Changes to a minibinder designed against a Paracoccus lysozyme inhibitor

The target was a lysozyme inhibitor from Paracoccus, or possibly one domain of it. The site comprised several strands and adjoining loops, where many acidic side chains lay alongside nonpolar ones. All structures and effects described here were computed, and none was measured in an experiment.

Target sequence: MKPSLTALTALTLLTVLAPAAASAAASGITCRFSMECLDDDCAPTRYEADLELTPMAIDAGVAKLVATFEDDSETIKLAGMDQNGLQRLYNLDSAAGARLLTVWPDGVARYTTHIADPASSITYVGRCEEPR

Starting sequence of the 88-residue binder: RPIRIFEGEKVARGYYSLKEVDDDDEEYTAKIKGMSYEDDFEPDDDDDNVRIYRVFALIKSDEGEKVYRAHLVVDKDDEDRIKLYVEE

The predicted pose of the binder on its target:
């Protein structure tokens, strides 16, 4: 007696495709920082975060972007623009502090959080690059 | 540098309620920023079942709120419970 229902091979191919689509945007850009500063007190770091960019519109050569910036403790929505490879992304409404992320065309990055109370800043210096 | 040690419970992702070890008269909260994995910090425990992060902690007390550098130690078997080693 032979089970002749080996046509299930096509079903296994369909299941392989579904999970890959959900994770593609999350792995788009990794930011790795080498220096962290609390105001003017700086030290080495290995802080990294994932940056997921979604283009919204292009107007007069400027791409408007929304983004998610995510690490192990926070997920932060950012908005901004890409102008000739210079990306400036910010959130001024965050209760945990205003955020500015700038990524230069060569991948150099600075990520700054301005905390209103107590008055302080946290700045990270590093790079944001697509994974290879 | 002096180190203050807190034990804590997660309230939400990146947000903990805290009590200082051996001085539980006051409750604190902490918001965690900039978690990075750390492998050269040694807590005063011998427990190998932890993950250790270097963080900034925004700690709120009765007197206000302040940002500190700290080490966050998370138990792998009970990730809602932590120790926080705060640098003055």
């Amino acid at each position: 007696m032979k089970p002749s229902l080996t046509a299930l091979t096509a079903l296994t191919l369909l299941t392989v495709l579904a999970p890959a689509a959900a994770s593609a945007a999350a792995s788009g850009i990794t930011c790795r920082f080498s220096m962290e500063c609390l105001d003017d007190d700086c030290a080495p770091t290995r802080y990294e975060a994932d940056l997921e960019l979604t283009p919204m519109a292009i107007d007069a050569g400027v791409a408007k972007l929304v983004a998610t910036f995510e690490d192990d403790s926070e997920t932060i929505k950012l908005a901004g623009m890409d102008q000739n490879g210079l990306q400036r992304l910010y959130n001024l409404d965050s209760a945990a502090g205003a955020r500015l992320l700038t990524v230069w065309p060569d991948g150099v990055a600075r990520y700054t959080t301005h905390i209103a109370d107590p008055a302080s800043s946290i700045t990270y210096v590093g790079r944001c690059e697509e994974p290879r | 540098r002096p180190i203050r040690i807190f034990e804590g419970e997660k309230v939400a992702r990146g947000y903990y309620s805290l009590k200082e070890v051996d001085d539980d008269d006051e409750e604190y909260t902490a918001k965690i920023k900039g978690m990075s994995y750390e492998d050269d910090f040694e807590p005063d425990d011998d427990d190998d079942n932890v993950r250790i992060y270097r963080v900034f902690a925004l700690i709120k007390s009765d007197e206000g709120e302040k940002v500190y550098r700290a080490h966050l130690v998370v138990d792998k078997d009970d990730e809602d419970r932590i120790k926080l080693y705060v640098e003055e």

Each trial altered the best design so far and was compared with it. Changed residues always belong to the binder, and the partners they touched belong to the target.

Trial 1 combined Phe56Leu, Glu65Arg and Arg69Val, all in strands. Phe56 had packed against Glu36, Leu38, Ile122 and Tyr124, while Glu65 grazed Asp117 and Pro118. Arg69 had formed a salt bridge with Glu36 and a hydrogen bond to the Asp41 backbone. The modelled interaction became much weaker, with no reliable binding arrangement. Losing an aromatic ring and a charge pair together may have been responsible.

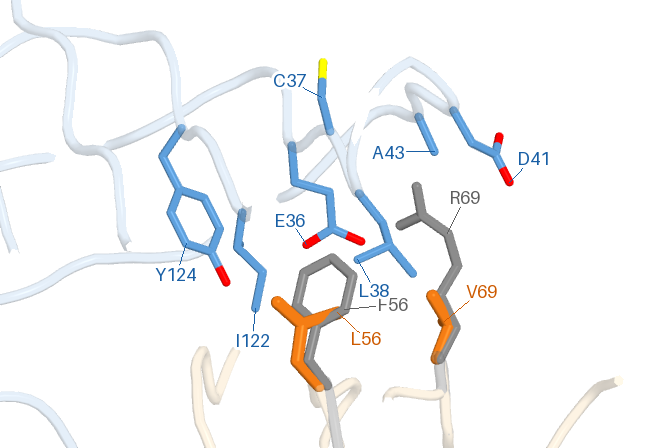
Phe56Leu and Arg69Val overlaid on the earlier pose, with old side chains gray, new ones orange and target residues, including Glu36, Leu38 and Asp41, blue. In every panel, a dashed line is a polar contact in that particular model; the text counts only contacts that most of the models share.

Trial 2 introduced Arg13Tyr, Asp39Phe and Arg69Tyr. From a binder loop, Arg13 had paired with Glu70, hydrogen-bonded to Thr75 and the backbone of Asp71 and Asp72, and rested against Ser73 and Glu74. Asp39 had paired with Arg46, and Arg69 with Glu36. The result was a much weaker modelled interaction. Its geometry was uncertain, but uncharged rings could not have replaced those salt bridges.

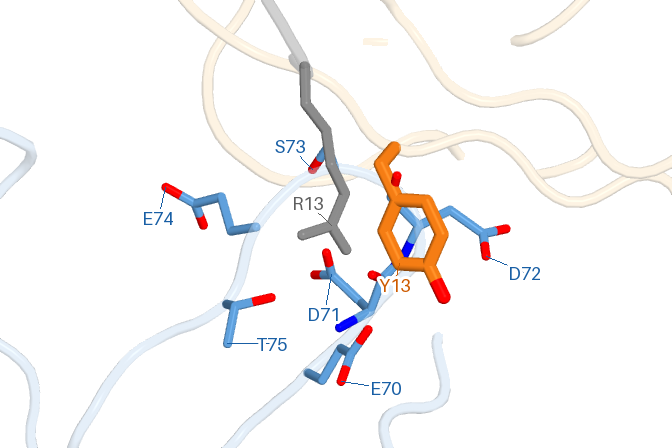
Arg13Tyr overlaid on the earlier pose, beside target residues Glu70 to Thr75.

In trial 3, Arg13His replaced the partner of Glu70, and Tyr53Asn replaced a strand residue that brushed Asp72. The modelled interaction weakened sharply. His13 hydrogen-bonded to the backbone of Ser73 and Glu74 but lost Glu70 and Thr75, and Asn53 made no lasting contact. Histidine, shorter and mostly uncharged, probably suited this acidic stretch poorly.

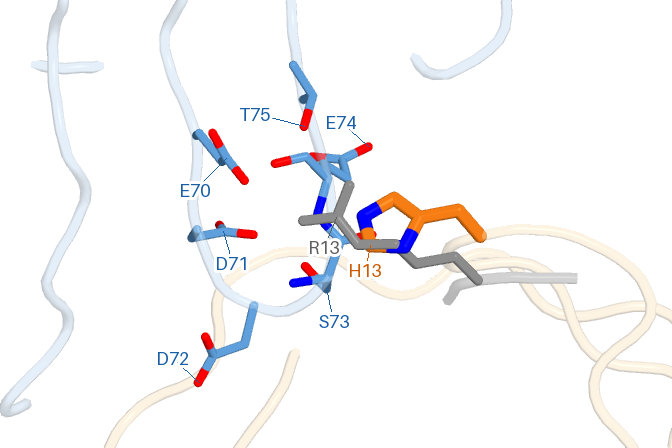
Arg13His with target residues Glu70 to Thr75.

Trial 4 paired Arg13Lys with Arg69Tyr, altering the partners of Glu70 and Glu36. The modelled interaction got weaker. Lys13 preserved the salt bridge and most other contacts, whereas Tyr69 packed against Leu38 and kept the Asp41 backbone bond but lost the pairing with Glu36. That missing charge was the likelier cause.

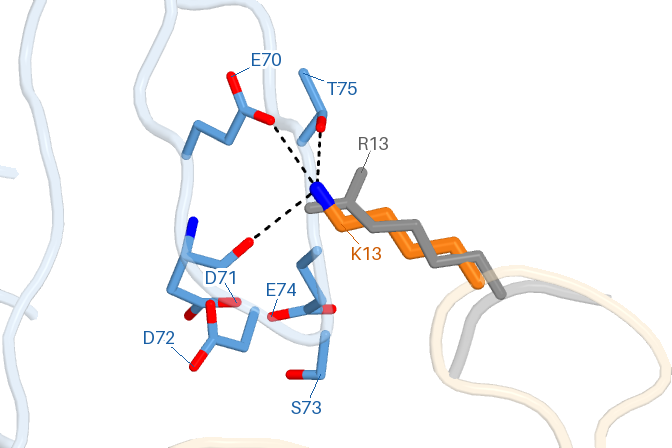
Arg13Lys with target residues Glu70 to Thr75.

Trial 5 tested Asp39Tyr, Arg54Met and Glu65Phe. Asp39 in a loop and Arg54 in a strand had formed salt bridges with Arg46 and Glu36, respectively, and Glu65 had skirted Asp117 and Pro118. A far weaker modelled interaction followed, and the binder could not be placed with confidence. The loss of charge pairing was a plausible explanation, though added bulk may have contributed.

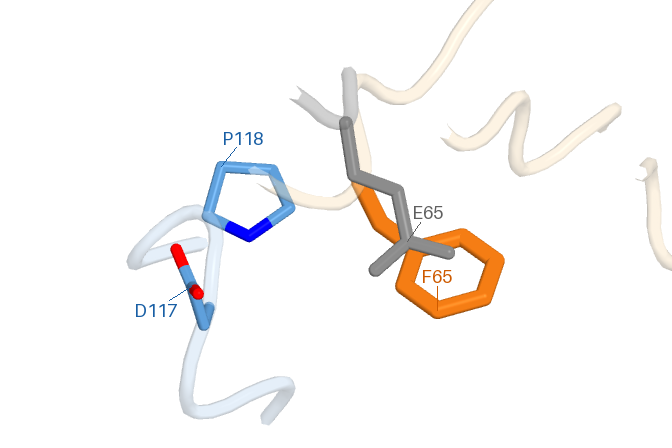
Glu65Phe overlaid on the earlier pose, near target Asp117 and Pro118.

Trial 6 made Gly34Ile and Lys66Phe. The loop glycine had lain just within reach of Tyr47, Asp71, Ser73 and Tyr124, and Lys66 had grazed Pro118. The modelled interaction weakened greatly, leaving no dependable structure of the complex. These faint contacts did not explain the result, although the loop may have needed the small size or flexibility of glycine.

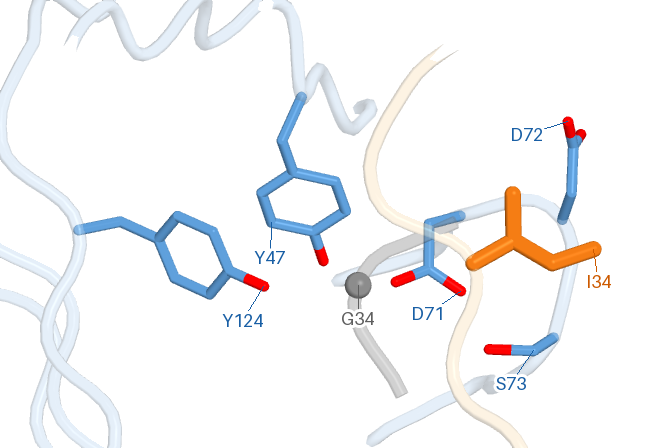
Gly34Ile overlaid on the earlier pose, near target Tyr47, Asp71, Ser73 and Tyr124.

Trial 7 combined Lys33Leu and Glu65Ser. Lys33, in a strand, had paired with Glu74, hydrogen-bonded to the Ala96 backbone and leaned on Ile115, while lying near the like charge of Arg99. Glu65 had sat beside Asp117. The modelled interaction got stronger, and this variant became the best design so far. Leu33 packed against Ile122, Ser65 hydrogen-bonded to the Asp117 backbone, and binder Lys31 took over the salt bridge to Glu74. The pair may have relieved repulsion from Arg99 and Asp117 without sacrificing that charge pairing.

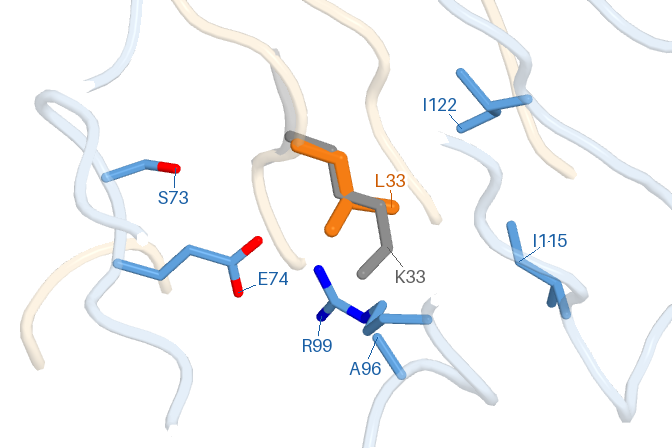
Lys33Leu with target Glu74, Ala96, Arg99, Ile115 and Ile122.

Trial 8 introduced Arg13Met, Lys31Asp and Leu58Ala. The first two positions had paired with Glu70 and Glu74, and Leu58, in a strand, had packed against Ile115. The modelled interaction was much weaker. Both salt bridges and the Ile115 contact disappeared, as did the hold of binder Ile32 on Ser73. Removing positive charges and adding a negative one probably disfavored this acidic surface.

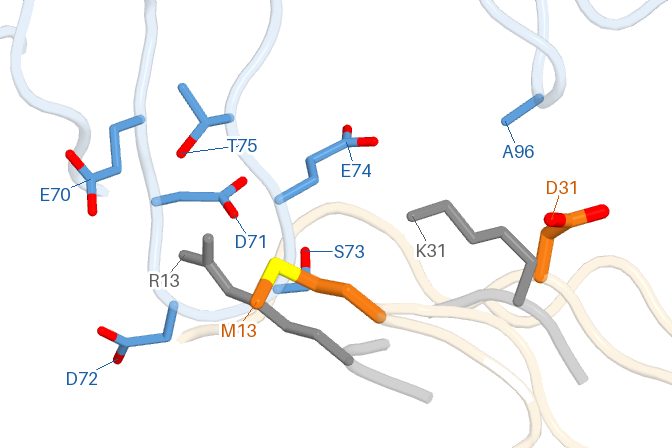
Arg13Met and Lys31Asp with target Glu70 to Thr75 and Ala96.

In trial 9, Ile32Leu altered a strand residue that packed against Ser73 and hydrogen-bonded to it through its own backbone. Lys60Thr altered one with no persistent partner. The modelled interaction was essentially unchanged, and neither change was kept. Leu32 lost the packing but retained the backbone bond, which suggested that the bond mattered more.

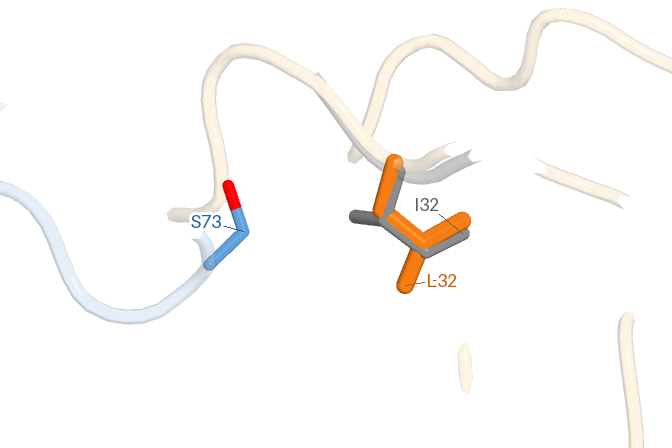
Ile32Leu beside target Ser73.

Trial 10 tested Arg13Gln, Glu38Lys and Arg69Lys. Arg13 had paired with Glu70, Glu38 had brushed Arg46, and Arg69 in this design bridged both Glu36 and Asp41. The modelled interaction weakened. Gln13 touched only Ser73, Lys38 had no stable partner, and Lys69 paired with Asp41 alone. The broad charged tip of arginine may have been better able to span neighboring acids.

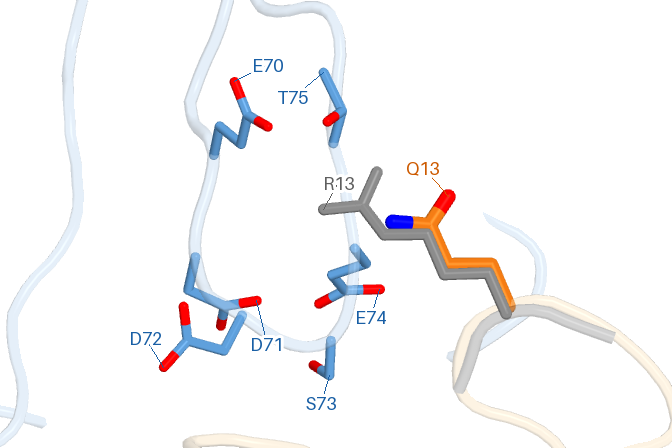
Arg13Gln with target residues Glu70 to Thr75.

Trial 11 combined Ile32Leu, Glu38Asp and Ser65Ala, at positions that had bonded to Ser73, grazed Arg46 and bonded to the Asp117 backbone, respectively. The modelled interaction stayed about the same, so the variant was not adopted. The backbone bond to Ser73 again survived, and Asp38 made no regular contact. Ala65 lost its hydrogen bond, implying that serine's hydroxyl was dispensable.

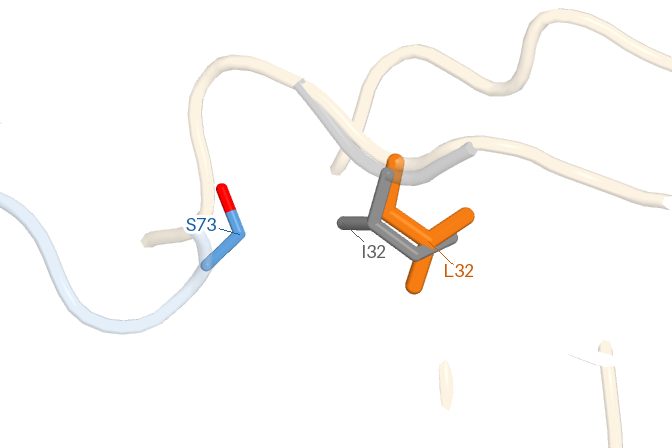
Ile32Leu and target Ser73.

Trial 12 made Gly14Asn, Arg54Lys and Leu58Gln. Gly14 had lightly touched Ser73 from a loop, Arg54 had paired with Glu36, and Leu58 had rested on Ile115. The modelled interaction got weaker. Asn14 hydrogen-bonded to Glu74, Gln58 bonded to the Asp117 backbone, and Lys54 kept its salt bridge while adding a bond to the Pro44 backbone. These gains apparently did not offset the loss of packing on Ile115 and Ile122 and of binder Ile32's contacts with Ser73.

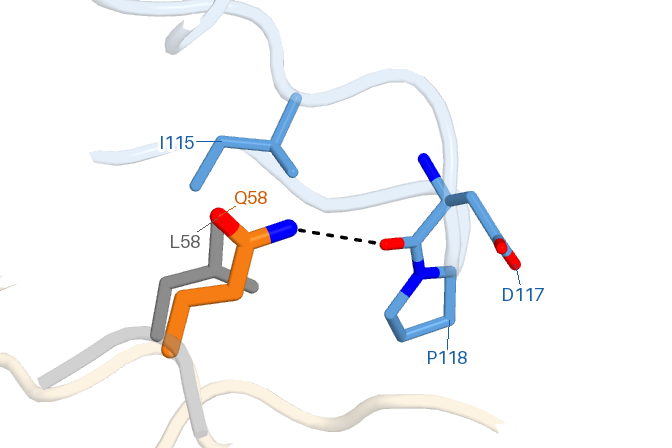
Leu58Gln with target Ile115, Asp117 and Pro118.

Trial 13 introduced Asp25Ser, Met35Pro and Glu38Asp, all in loops. Asp25 had lacked a regular partner, Met35 had packed against Asp72 and Ser73, and Glu38 had grazed Arg46. The modelled interaction strengthened, making this the best design so far. Pro35 extended its packing to Asp71, and binder Tyr53 gained a hydrogen bond and packing with Asp72. Ser25 and Asp38 made no sustained contacts. Proline may have stiffened the loop in a suitable shape, although its effect was not isolated.

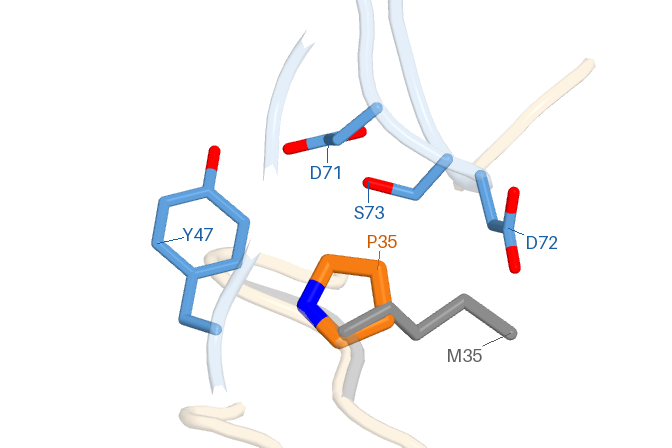
Met35Pro with target Tyr47, Asp71, Asp72 and Ser73.

Trial 14 tested Arg13Lys, Ser36Ala and Glu88Asp. Arg13 had paired with Glu70, Ser36 had lain against Arg46 and Tyr47, and the terminal Glu88 had no steady partner. The modelled interaction became far weaker. None of the new residues held a contact, and binder Ile32 lost Ser73. Since Lys13 had reached Glu70 in trial 4, a shift of the binder seemed likelier than an inability of lysine to pair there.

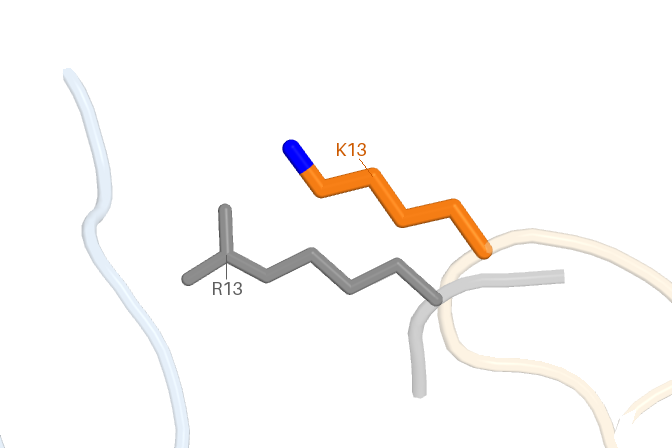
Arg13Lys, with the earlier binder overlaid on the new pose.

Trial 15 combined Arg13Lys with Leu33Phe and Ser65Ala. Arg13 had engaged Glu70 and its neighbors, Leu33 now only skimmed residues including Ala96, Ile115 and Ile122, and Ser65 had rested on Asp117. There was no appreciable difference in the modelled interaction, and the changes were not retained. Lys13 kept the salt bridge without the hydrogen bonds, while Phe33 packed against Ala96, Thr113, Ile115 and Ile122. That packing may have balanced the lost bonds and the loss of binder Leu58's contact with Ile115.

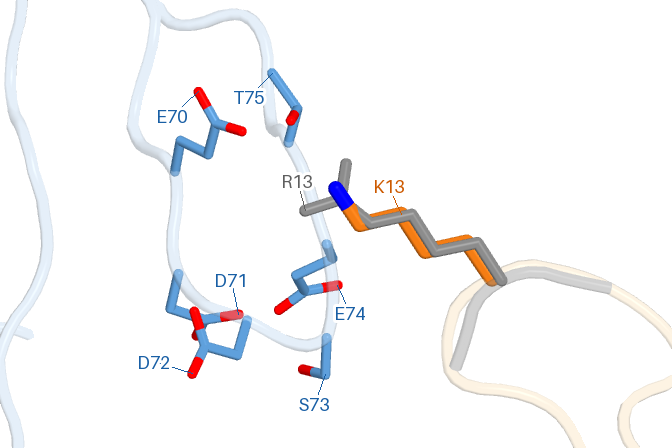
Arg13Lys alongside target Glu70 to Thr75.

In trial 16, Arg13Thr, Gly34Tyr and Ser36Leu replaced the partner of Glu70, the glycine near Tyr47, Asp71 and Tyr124, and the serine against Arg46 and Tyr47. The modelled interaction weakened greatly. Tyr34 packed against Tyr111, Thr113 and Tyr124, but Thr13 lost its contacts and Leu36 made only glancing ones. Binder Lys31 lost Glu74, and Ile32 lost its bond to Ser73. The bulkier loop may have displaced this edge of the binder.

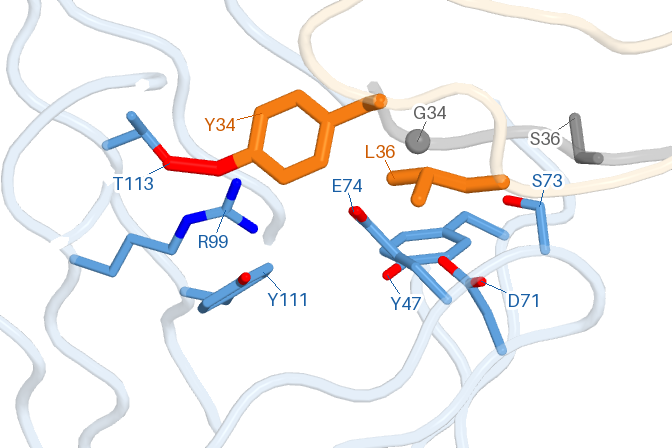
Gly34Tyr and Ser36Leu with target Tyr47, Asp71, Ser73, Tyr111 and Thr113.

Trial 17 paired Ser36Glu with Phe56Gln. Ser36 had touched Arg46 and Tyr47, and Phe56 had covered Glu36, Leu38, Ile122 and Tyr124. A much weaker modelled interaction resulted, with no trustworthy placement of the binder. As with leucine in trial 1, glutamine may have failed to fill the space occupied by the ring, though neither replacement was tested alone.

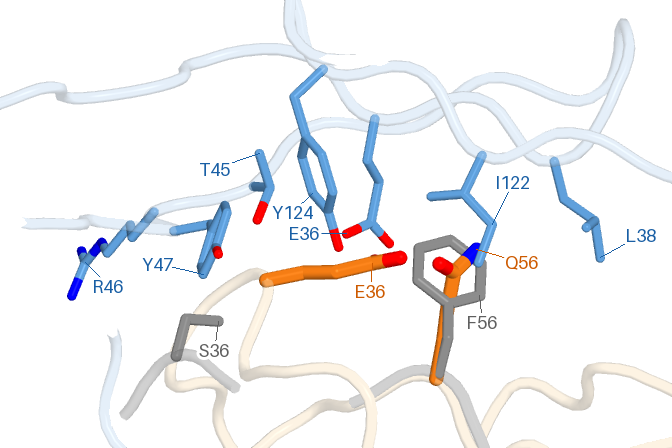
Phe56Gln and Ser36Glu overlaid on the earlier pose, with target Leu38, Arg46, Tyr47, Ile122 and Tyr124.

Trial 18 made Arg13Met, Ser65Glu and Arg69Gln. The arginines had paired with Glu70 and with Glu36 and Asp41, and Ser65 had touched Asp117. The modelled interaction got much weaker, and the orientation of the binder was uncertain. Losing the salt bridges probably outweighed the return of Glu65, which the starting design had accommodated.

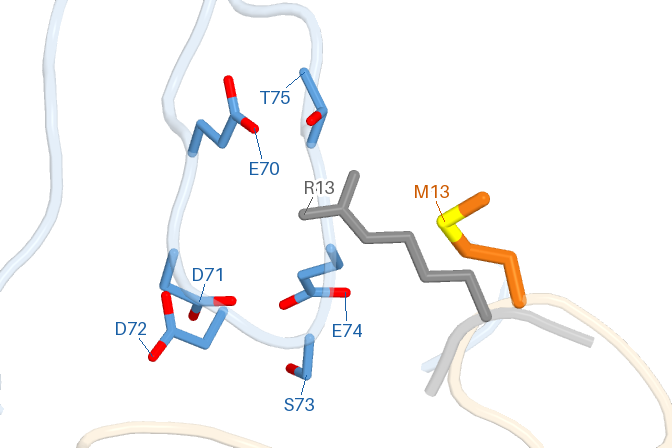
Arg13Met overlaid on the earlier pose, beside target Glu70 to Thr75.

Trial 19 tested Lys31Arg, Ser65Ala and Arg69Gln. Lys31 had paired with Glu74 and packed against Ala96, Ser65 had touched Asp117, and Arg69 had bridged Glu36 and Asp41. The modelled interaction was far weaker, with no convincing bound structure. Because Ala65 had been tolerated before and Arg31 kept its charge, neutralizing position 69 was the likeliest cause, although an effect of Arg31 could not be excluded.

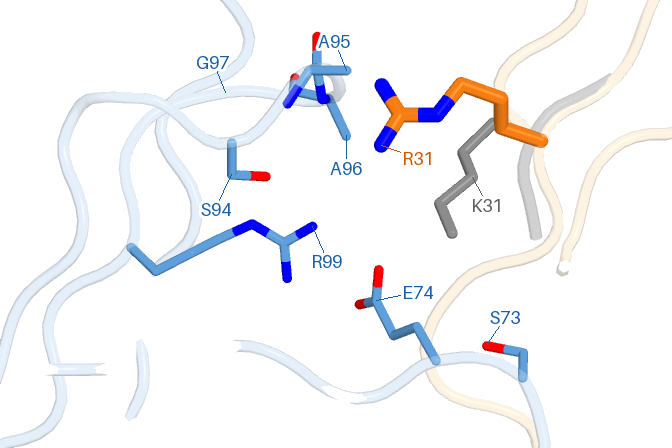
Lys31Arg overlaid on the earlier pose, near target Glu74, Ala96 and Arg99.

The best design overall came from trial 13 and carried Asp25Ser, Lys33Leu, Met35Pro, Glu38Asp and Glu65Ser. Its interface was predicted with confidence, and its modelled interaction was much stronger than that of the starting design.

Final binder sequence: RPIRIFEGEKVARGYYSLKEVDDDSEEYTAKILGPSYDDDFEPDDDDDNVRIYRVFALIKSDEGSKVYRAHLVVDKDDEDRIKLYVEE

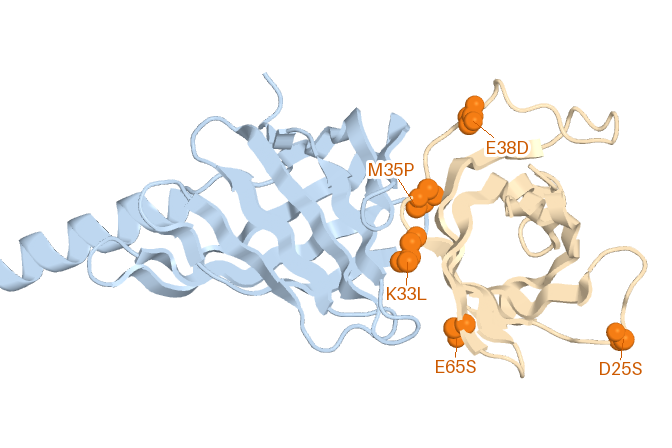
The final complex, with the target pale blue, the binder pale orange and side chains differing from the start as orange spheres.

Overall, the predictions favored positive binder charges facing the target's acids, together with nonpolar packing on its strands, although changes were always tested in groups. Arg69 paired with Glu36 and Asp41, and every variant replacing it had a weaker modelled interaction. Arg13 paired with Glu70, with lysine tolerated in only one combination, and Lys31 paired with Glu74. The preferred packing residues were the aromatic Phe56, against Leu38, Ile122 and Tyr124, and Leu58, against Ile115.

The better designs also kept the backbone bond from binder position 32 to Ser73, and had an uncharged, nonpolar residue at 33 and a small neutral one at 65. In the binder loop, the predictions favored Gly34, Pro35 and Ser36, with nearby Tyr53 bonding to target Asp72. They disfavored neutralizing the binder's salt bridges to Glu36 and Glu70, enlarging positions 34 or 36, and trading nonpolar packing for additional polar contacts.